Mutating a minibinder against a Prevotella DUF177 protein

The target is a DUF177 domain-containing protein from Prevotella, possibly a single domain of it. Its binding site combines helices bearing aromatic, aliphatic and acidic side chains with strands and loops rich in aspartate and glutamate.

Target sequence: MGSLEPFKIDLKGLKEGDTELVFHLDDSYFEAIDAPEVQRGELRTDLSIHRVGDFFELNFHTFGTIQVPCDRCLEPMAQAIDTQNKLVVKFGEDYVEDDDLVTVPENEGVVDVSWFVYEFVELSIPFKHAHAPGECDPAMLKLLEAHSTTENANEDDSKDTIDPRWAGLEKIKTTIKE

The binder has 72 residues and meets the target with two helices joined by a loop. Its starting sequence: NRAKLEKEYEELKALKAELEIIIKILLYLIRAAEEEDDEEERMELKKEVKKYYRMLRRVIREMEEAKEKMKQ

Computed backbone of the complex, before any changes:
């Protein structure tokens, strides 16, 4: 069983009413989803599923810690996460996502929540995140201060790299509408 | 044919990387709006980033499908 297999929920097999599931998000989870930003952490997700017929209300409570770069010293710091999120899932003919409503094919009856949970974690990261006062590596702080006062004066403007990416996105938007 | 599937996979991989960059930018903007207590801007940006997360999930699903077909 792969590290993401538990995140694939067999909705078809659930009875009416409430079901409780627990997921663990660790370094292997972040590696398995090929996470773009958060690559290390230790979190727990409590998922409450309320089924009525072909409709499923998924309530997520994700809490624990992740590793993010400190705003001051750039070394990893533990960032506390505690977030609650909701999805509604229903059976239908094809897989469709619209806002917080997910339609899954009834003949499969499975929803994969692994990327939804990652999104919930990323959205919960605060703007400022830094070590507590005095916990930054003093050698790193000293090094960064020395270099920032002498080397960050820079008049070379080479910020013309965004155009090809935006062009590709227009094609993507057209393809995805299909 | 396998060569066509491999090309499709690499195109999807490039698209995945582009979407991740856009999401990163939007996340920084959401956090900045939250810091400034601009709730209207924060909510608008949240709607926008959710669109890109939806596109990302679709791309990942298509990549998995292409990889599975290549094993046939």
């Amino acid at each position: 069983m792969g590290s993401l297999e538990p995140f694939k929920i067999d909705l078809k097999g659930l009875k009416e009413g409430d079901t409780e599931l627990v997921f663990h998000l660790d370094d292997s989870y972040f590696e398995a989803i090929d996470a773009p930003e958060v690559q290390r952490g230790e979190l727990r997700t409590d998922l409450s599923i309320h089924r009525v017929g072909d409709f499923f209300e998924l309530n997520f409570h994700t809490f624990g810690t992740i590793q993010v770069p400190c705003d001051r010293c750039l070394e990893p710091m533990a960032q506390a996460i505690d977030t609650q999120n909701k999805l509604v899932v229903k059976f239908g003919e094809d897989y469709v996502e619209d806002d917080d409503l997910v339609t899954v094919p009834e003949n499969e009856g499975v929803v994969d929540v692994s990327w939804f949970v990652y999104e919930f974690v990323e959205l919960s990261i605060p703007f400022k995140h830094a070590h507590a006062p005095g916990e930054c590596d003093p050698a790193m702080l000293k090094l960064l201060e020395a270099h920032s006062t002498t080397e960050n004066a820079n008049e070379d403007d080479s910020k013309d790299t965004i155009d090809p990416r935006w062009a590709g996105l227009e094609k993507i938007k057209t393809t995805i509408k299909e | 044919n396998r060569a066509k599937l491999e090309k499709e996979y690499e195109e999807l991989k490039a698209l995945k990387a582009e979407l991740e960059i856009i999401i990163k930018i939007l996340l920084y903007l959401i956090r900045a709006a939250e810091e400034e207590d601009d709730e209207e801007e924060r909510m608008e940006l949240k709607k926008e980033v959710k669109k890109y997360y939806r596109m990302l999930r679709r791309v990942i699903r298509e990549m998995e499908e292409a990889k599975e077909k290549m094993k046939q």

All structures and binding outcomes here come from computation rather than measurement. Each variant is made from, and compared with, the parent, meaning the best design so far. Only an improvement replaces the parent.

1. What does p.Ala32Val/p.Ile60Asn do to affinity for the target? It is predicted to lower it. In helix 1, Val32 loses alanine's faint contact with target Phe127. In helix 2, Asn60 still rests on target Trp115, but a polar amide probably suits that ring less well than isoleucine. Binder Lys24 also loses its salt bridge to target Glu37. Either mutation could be responsible.

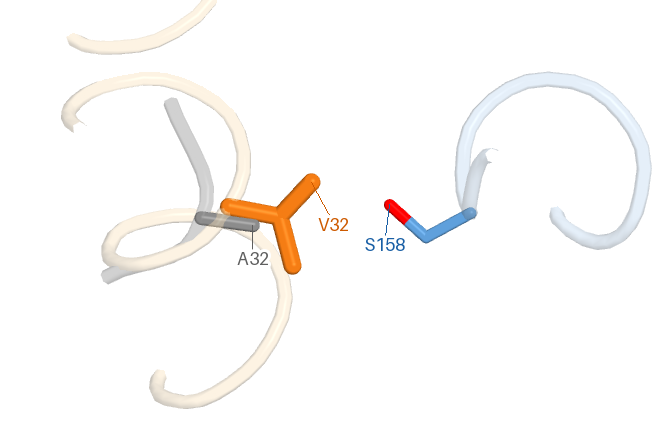
Close-up of p.Ala32Val with target Ser158, the old binder laid onto the new pose, showing the old side chain in gray, the new in orange and the target's residues in blue. Only one of the repeated predictions is pictured each time, with dashes for its possible hydrogen bonds; a bond that most other predictions lack is treated as absent in the text.

2. What is the binding consequence of p.Leu15Val/p.Ile22Phe? Predicted binding is essentially unaltered. In the parent's helix 1, Leu15 lies against target Ile172 and Ile22 against target Leu169. Neither replacement keeps a steady contact, which suggests that these particular hydrophobic pairings are dispensable.

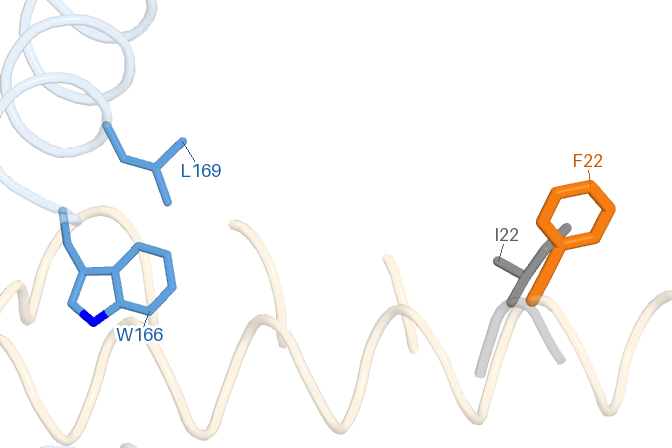
The p.Ile22Phe mutation with target Trp166 and Leu169.

3. Is p.Lys24Val likely to harm binding? No, it is predicted to help. Lys24, in helix 1, forms a salt bridge with target Glu37, whereas valine sits against target Pro36. The pose shifts, binder Arg31 takes over the pairing with Glu37, and binder Lys16 loses its bridge to target Asp34. A compact nonpolar side chain plausibly suits the proline ring while leaving the glutamate to another partner. This variant becomes the parent.

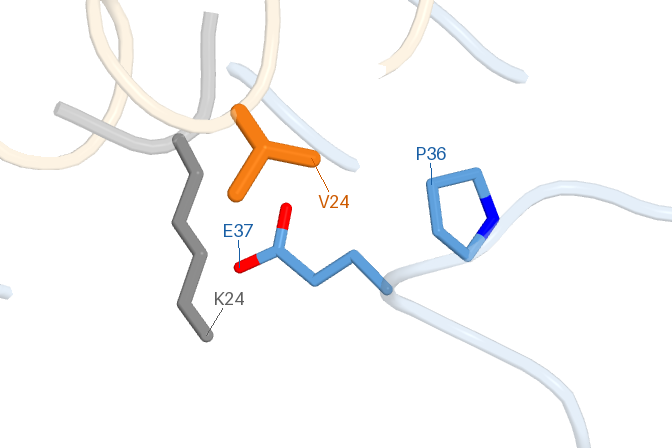
The p.Lys24Val mutation with target Pro36 and Glu37.

4. Does p.Glu20Arg/p.Val49Met/p.Arg54His make a better or a worse binder? A far worse one, by prediction. In helix 1, Arg20 trades contact with target Pro36 for a salt bridge to target Asp34 and nearby backbone hydrogen bonds. In helix 2, Met49 reaches target Leu123 more fully, and His54 stays against target Glu97. These changes look harmless, but the pose shifts and binder Arg31 loses its hold on the target's Ile125 and Glu122 backbone. That loss, or the removal of positive charge near Glu97, may be the cost.

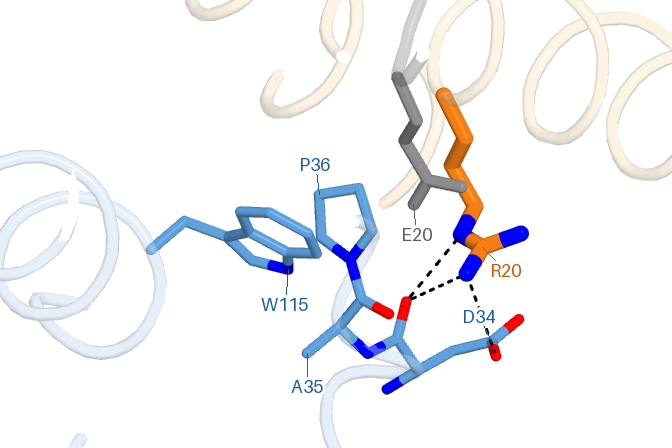
The p.Glu20Arg mutation with target Asp34, Ala35, Pro36 and Trp115.

5. What does p.Ala32Gln/p.Arg57Asp do to affinity? It lowers predicted affinity sharply. The variant cannot be placed reliably on the target, so only the parent's contacts offer clues. Binder Ala32 merely grazes target Phe127, while Arg57, in helix 2, lies on target Trp115 and Phe116 and forms salt bridges with target Glu97 and Glu119. A short, negative aspartate between those acids is the likelier cause, though it is not tested alone.

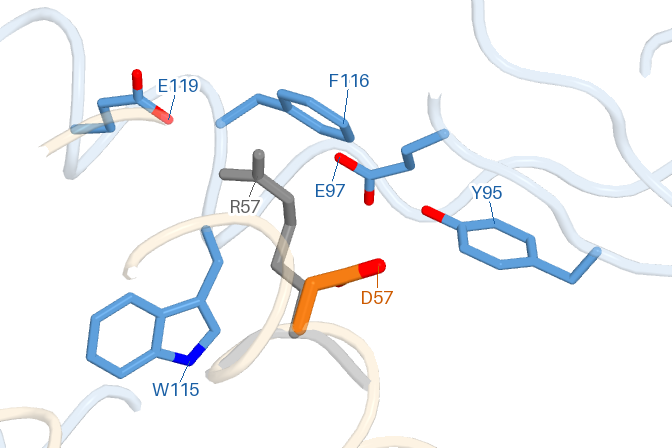
The p.Arg57Asp mutation, laid onto the parent's pose, with target Tyr95, Glu97, Trp115, Phe116 and Glu119.

6. How does binding respond to p.Ile25Ala/p.Glu35Tyr? Predicted binding is enhanced. In helix 1, Ala25 settles against target Ile172, where isoleucine has no steady partner. In the loop, Tyr35 gives up a salt bridge with target Lys128 but stays against it and target Phe127. Binder Val24 and Lys46 also pick up target Trp166 and Leu123, respectively. The smaller alanine may allow a closer fit, and tyrosine may suit its aromatic neighbour. Both mutations are carried forward.

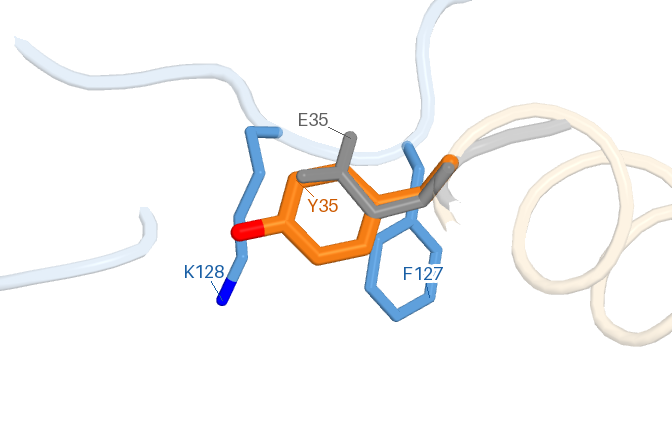
The p.Glu35Tyr mutation with target Phe127 and Lys128, the old binder laid onto the new pose.

7. Is p.Arg61Tyr likely to harm binding? Yes, the predicted harm is large. Arg61, in helix 2, rests on target Tyr95 and forms a salt bridge with target Glu108. Tyrosine only brushes Tyr95, and binder Ala25 and Lys46 lose their new contacts. In this parent, the ring apparently supplies nothing to replace arginine's reach and polar pairing.

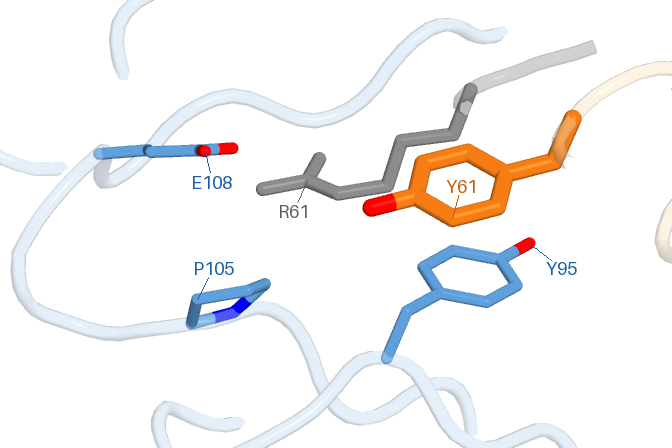
The p.Arg61Tyr mutation with target Tyr95, Pro105 and Glu108.

8. Is the binder better or worse with p.Glu20Arg/p.Leu27Met/p.Glu41Gln? Neither; it is predicted to stay comparable. As the pose shifts, Arg20 pairs with target Asp34 while keeping target Pro36. Met27, also in helix 1, covers target Glu122 and Leu123 as leucine does. In helix 2, Gln41 loses salt bridges to target Lys173 and Lys177. Gains and losses may cancel, and Arg20 now looks less likely to explain variant 4 by itself.

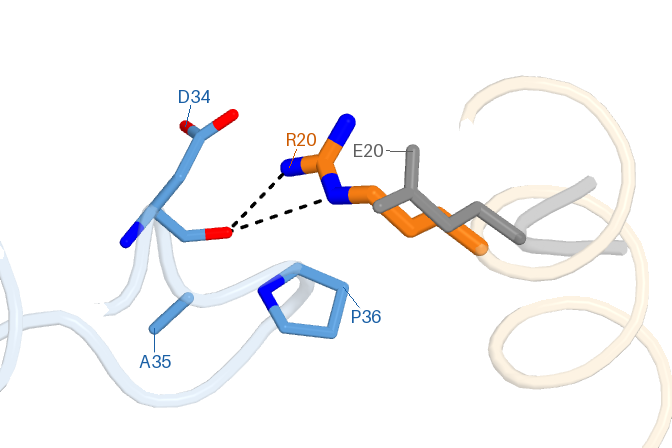
The p.Glu20Arg mutation with target Asp34, Ala35 and Pro36, the old binder laid onto the new pose.

9. What happens to affinity with p.Arg31Ile/p.Glu64Lys? It is predicted to fall steeply. Arg31, late in helix 1, pairs with target Glu37, hydrogen-bonds to the backbone of target Glu122 and Ile125, and lies along the target loop from Ile125 to Phe127. Isoleucine keeps only Phe127, and binder Val24 leaves target Pro36. In helix 2, Lys64 gains a salt bridge to target Asp112 but approaches the like charge of target Lys8. The unreplaced polar contacts of Arg31 are a plausible cause, although Lys64 may contribute.

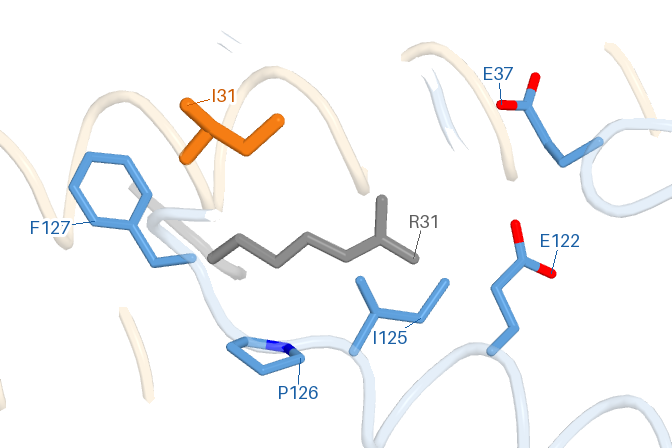
The p.Arg31Ile mutation with target Glu37, Glu122, Ile125, Pro126 and Phe127.

10. What does p.Leu26Pro/p.Leu27Gly/p.Arg57Gly mean for binding? Modelled binding is greatly reduced. Pro26 loses target Ile176, Gly27 loses target Glu122 and Leu123, and Gly57 forfeits arginine's salt bridges and only skims target Trp115. The pose also shifts. Besides stripping away contacts, proline and glycine probably destabilise the binder's helices.

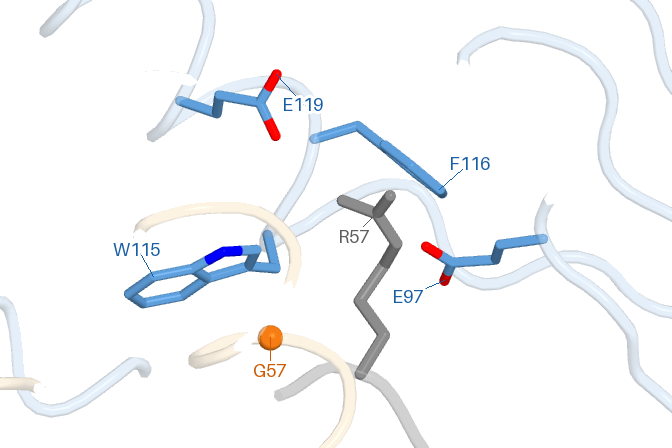
The p.Arg57Gly mutation with target Glu97, Trp115, Phe116 and Glu119.

11. Is p.Leu29Ile/p.Arg31Glu/p.Tyr53Phe likely to be harmful? No, it is predicted to be about neutral. In helix 1, Ile29 keeps target Leu169 but loses target Lys173. Glu31 gives up arginine's network and sits near the like charge of target Glu37, yet hydrogen-bonds to target His129 in a shifted pose. In helix 2, Phe53 loses a hydrogen bond to target Glu122 but spreads across the target's Trp115, Tyr118, Glu119 and Glu122. The new contacts may offset the loss of arginine.

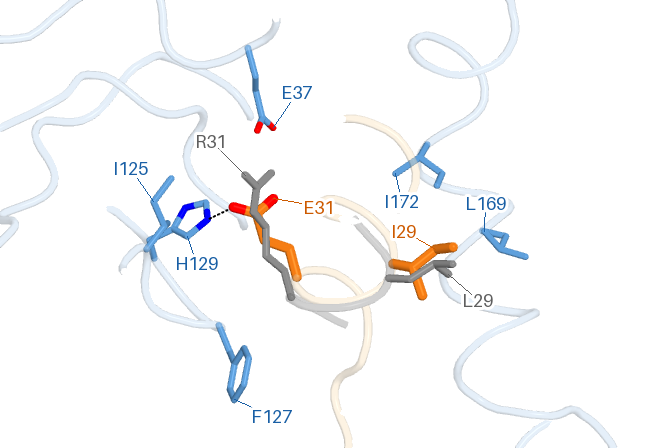
The p.Arg31Glu/p.Leu29Ile mutations with target Glu37, Ile125, Phe127, His129, Leu169 and Ile172, the old binder laid onto the new pose.

12. Does p.Arg54Met/p.Arg61Gln/p.Glu64Phe give a better or a worse binder? The prediction is a much worse one. Along helix 2, Met54 still touches target Glu97, Gln61 loses target Tyr95 and Glu108, and Phe64 removes a like charge near target Asp112 but finds no partner. Taking two arginines away from an acidic surface is a reasonable explanation, though the individual effects cannot be separated.

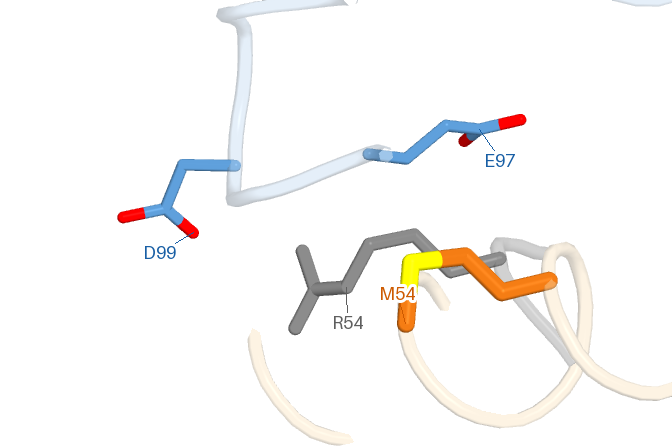
The p.Arg54Met mutation with target Glu97 and Asp99.

13. What does p.Glu34Arg/p.Tyr53Phe/p.Glu65Gln do to affinity? It raises predicted affinity. Phe53 again trades the hydrogen bond to target Glu122 for contact with target Trp115 and Tyr118, and binder Arg31 now forms a salt bridge with that glutamate. Removing the hydroxyl may let the ring settle among the aromatics. Arg34, in the binder's loop, has no steady contact, and Gln65, in helix 2, only grazes target Glu108, but both remove negative charge, which may help against an acidic site. All three pass into the new parent.

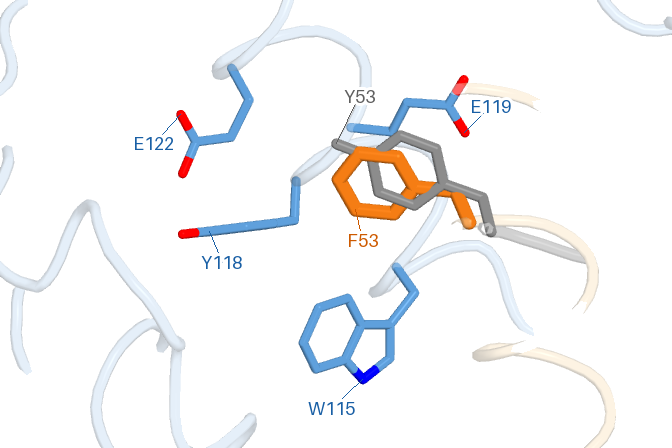
The p.Tyr53Phe mutation with target Trp115, Tyr118, Glu119 and Glu122.

14. What is the binding consequence of p.Arg61Tyr in this parent? Computed binding is about the same. The salt bridge goes, but Tyr61 lies against target Tyr95 and hydrogen-bonds to target Glu108. Binder Arg58 adds packing on Tyr95, and binder Gln65 also bonds to Glu108. These replacements, absent in variant 7, may explain why the same mutation fares differently. The parent keeps Arg61.

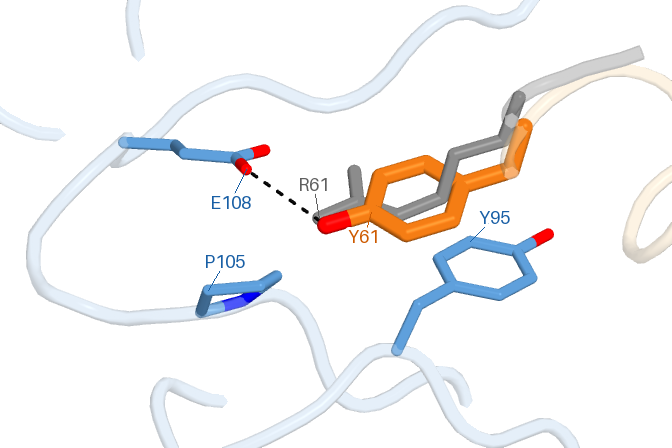
The p.Arg61Tyr mutation with target Tyr95, Pro105 and Glu108.

15. Is p.Glu20Asp/p.Arg31Asn likely to harm binding? Yes, weaker binding is predicted. Asp20 keeps target Pro36 but sits near the like charge of target Asp34. Asn31 loses the salt bridges to target Glu37 and Glu122 and scarcely reaches target Pro126 and Phe127. Repulsion at one position and a short, neutral side chain at the other could both contribute.

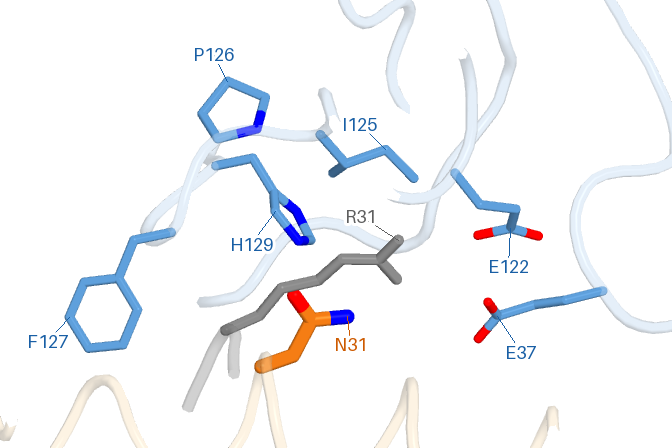
The p.Arg31Asn mutation with target Glu37, Glu122, Ile125, Pro126, Phe127 and His129.

16. Does p.Lys16His/p.Ala25Ser/p.Phe53Tyr leave the binder better or worse? Worse, by prediction. In helix 1, His16 loses the salt bridge that lysine makes with target Asp34 in this parent, and Ser25 only brushes target Arg165 and Trp166. Tyr53 keeps the aromatic contacts and regains its hydrogen bond to target Glu122, while binder Arg31 loses its bridge there. The hydroxyl may compete with arginine for that glutamate, but no mutation is isolated.

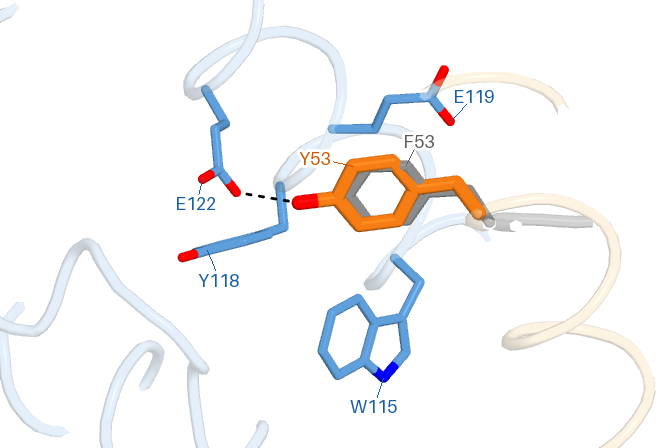
The p.Phe53Tyr mutation with target Trp115, Tyr118, Glu119 and Glu122.

The best design is variant 13, which carries p.Lys24Val/p.Ile25Ala/p.Glu34Arg/p.Glu35Tyr/p.Tyr53Phe/p.Glu65Gln. It is predicted to bind far better than the starting design, and its interface is modelled with confidence.

Final sequence: NRAKLEKEYEELKALKAELEIIIVALLYLIRAARYEDDEEERMELKKEVKKYFRMLRRVIREMEQAKEKMKQ

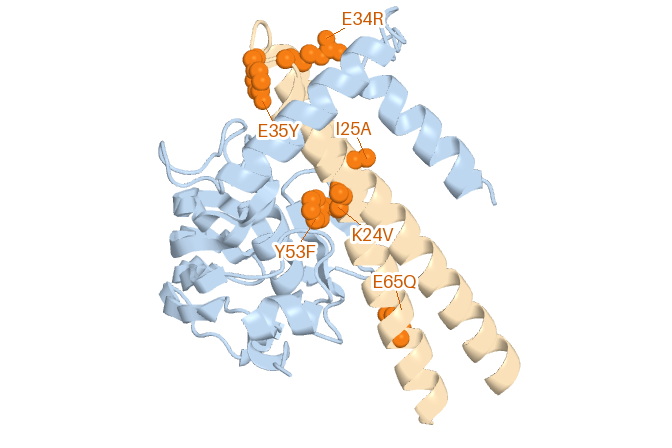
The final complex, with the target in pale blue, the binder in pale orange and the side chains that differ from the start as orange spheres.

The predictions favor a binder that covers the target's nonpolar patches and reaches the surrounding acids with long, positive side chains. On helix 1, that means valine at position 24 against target Pro36, the only gain traced to a single mutation, and arginine at 31 by target Glu37, Glu122 and Phe127. Binder Lys16 and Leu27 add contacts with target Asp34 and Glu122, respectively. Binder Ala25 and Tyr35 help as a pair, although neither holds a steady contact in the final model.

On helix 2, the favored arrangement puts hydrophobic Phe53, Leu56 and Ile60 around target Trp115, with arginines at 54, 57 and 61 facing the target's Glu97, Glu119 and Glu108. Support for most of these comes from combined mutations or contacts alone.

The predictions disfavor proline or glycine in the contacting helices, an acid at binder position 57, and possibly a polar residue at 60. They also disfavor removing an interface arginine without compensation: changes at binder positions 31 and 61 are tolerated only in variants where the new side chain finds a hydrogen bond and further contacts form elsewhere.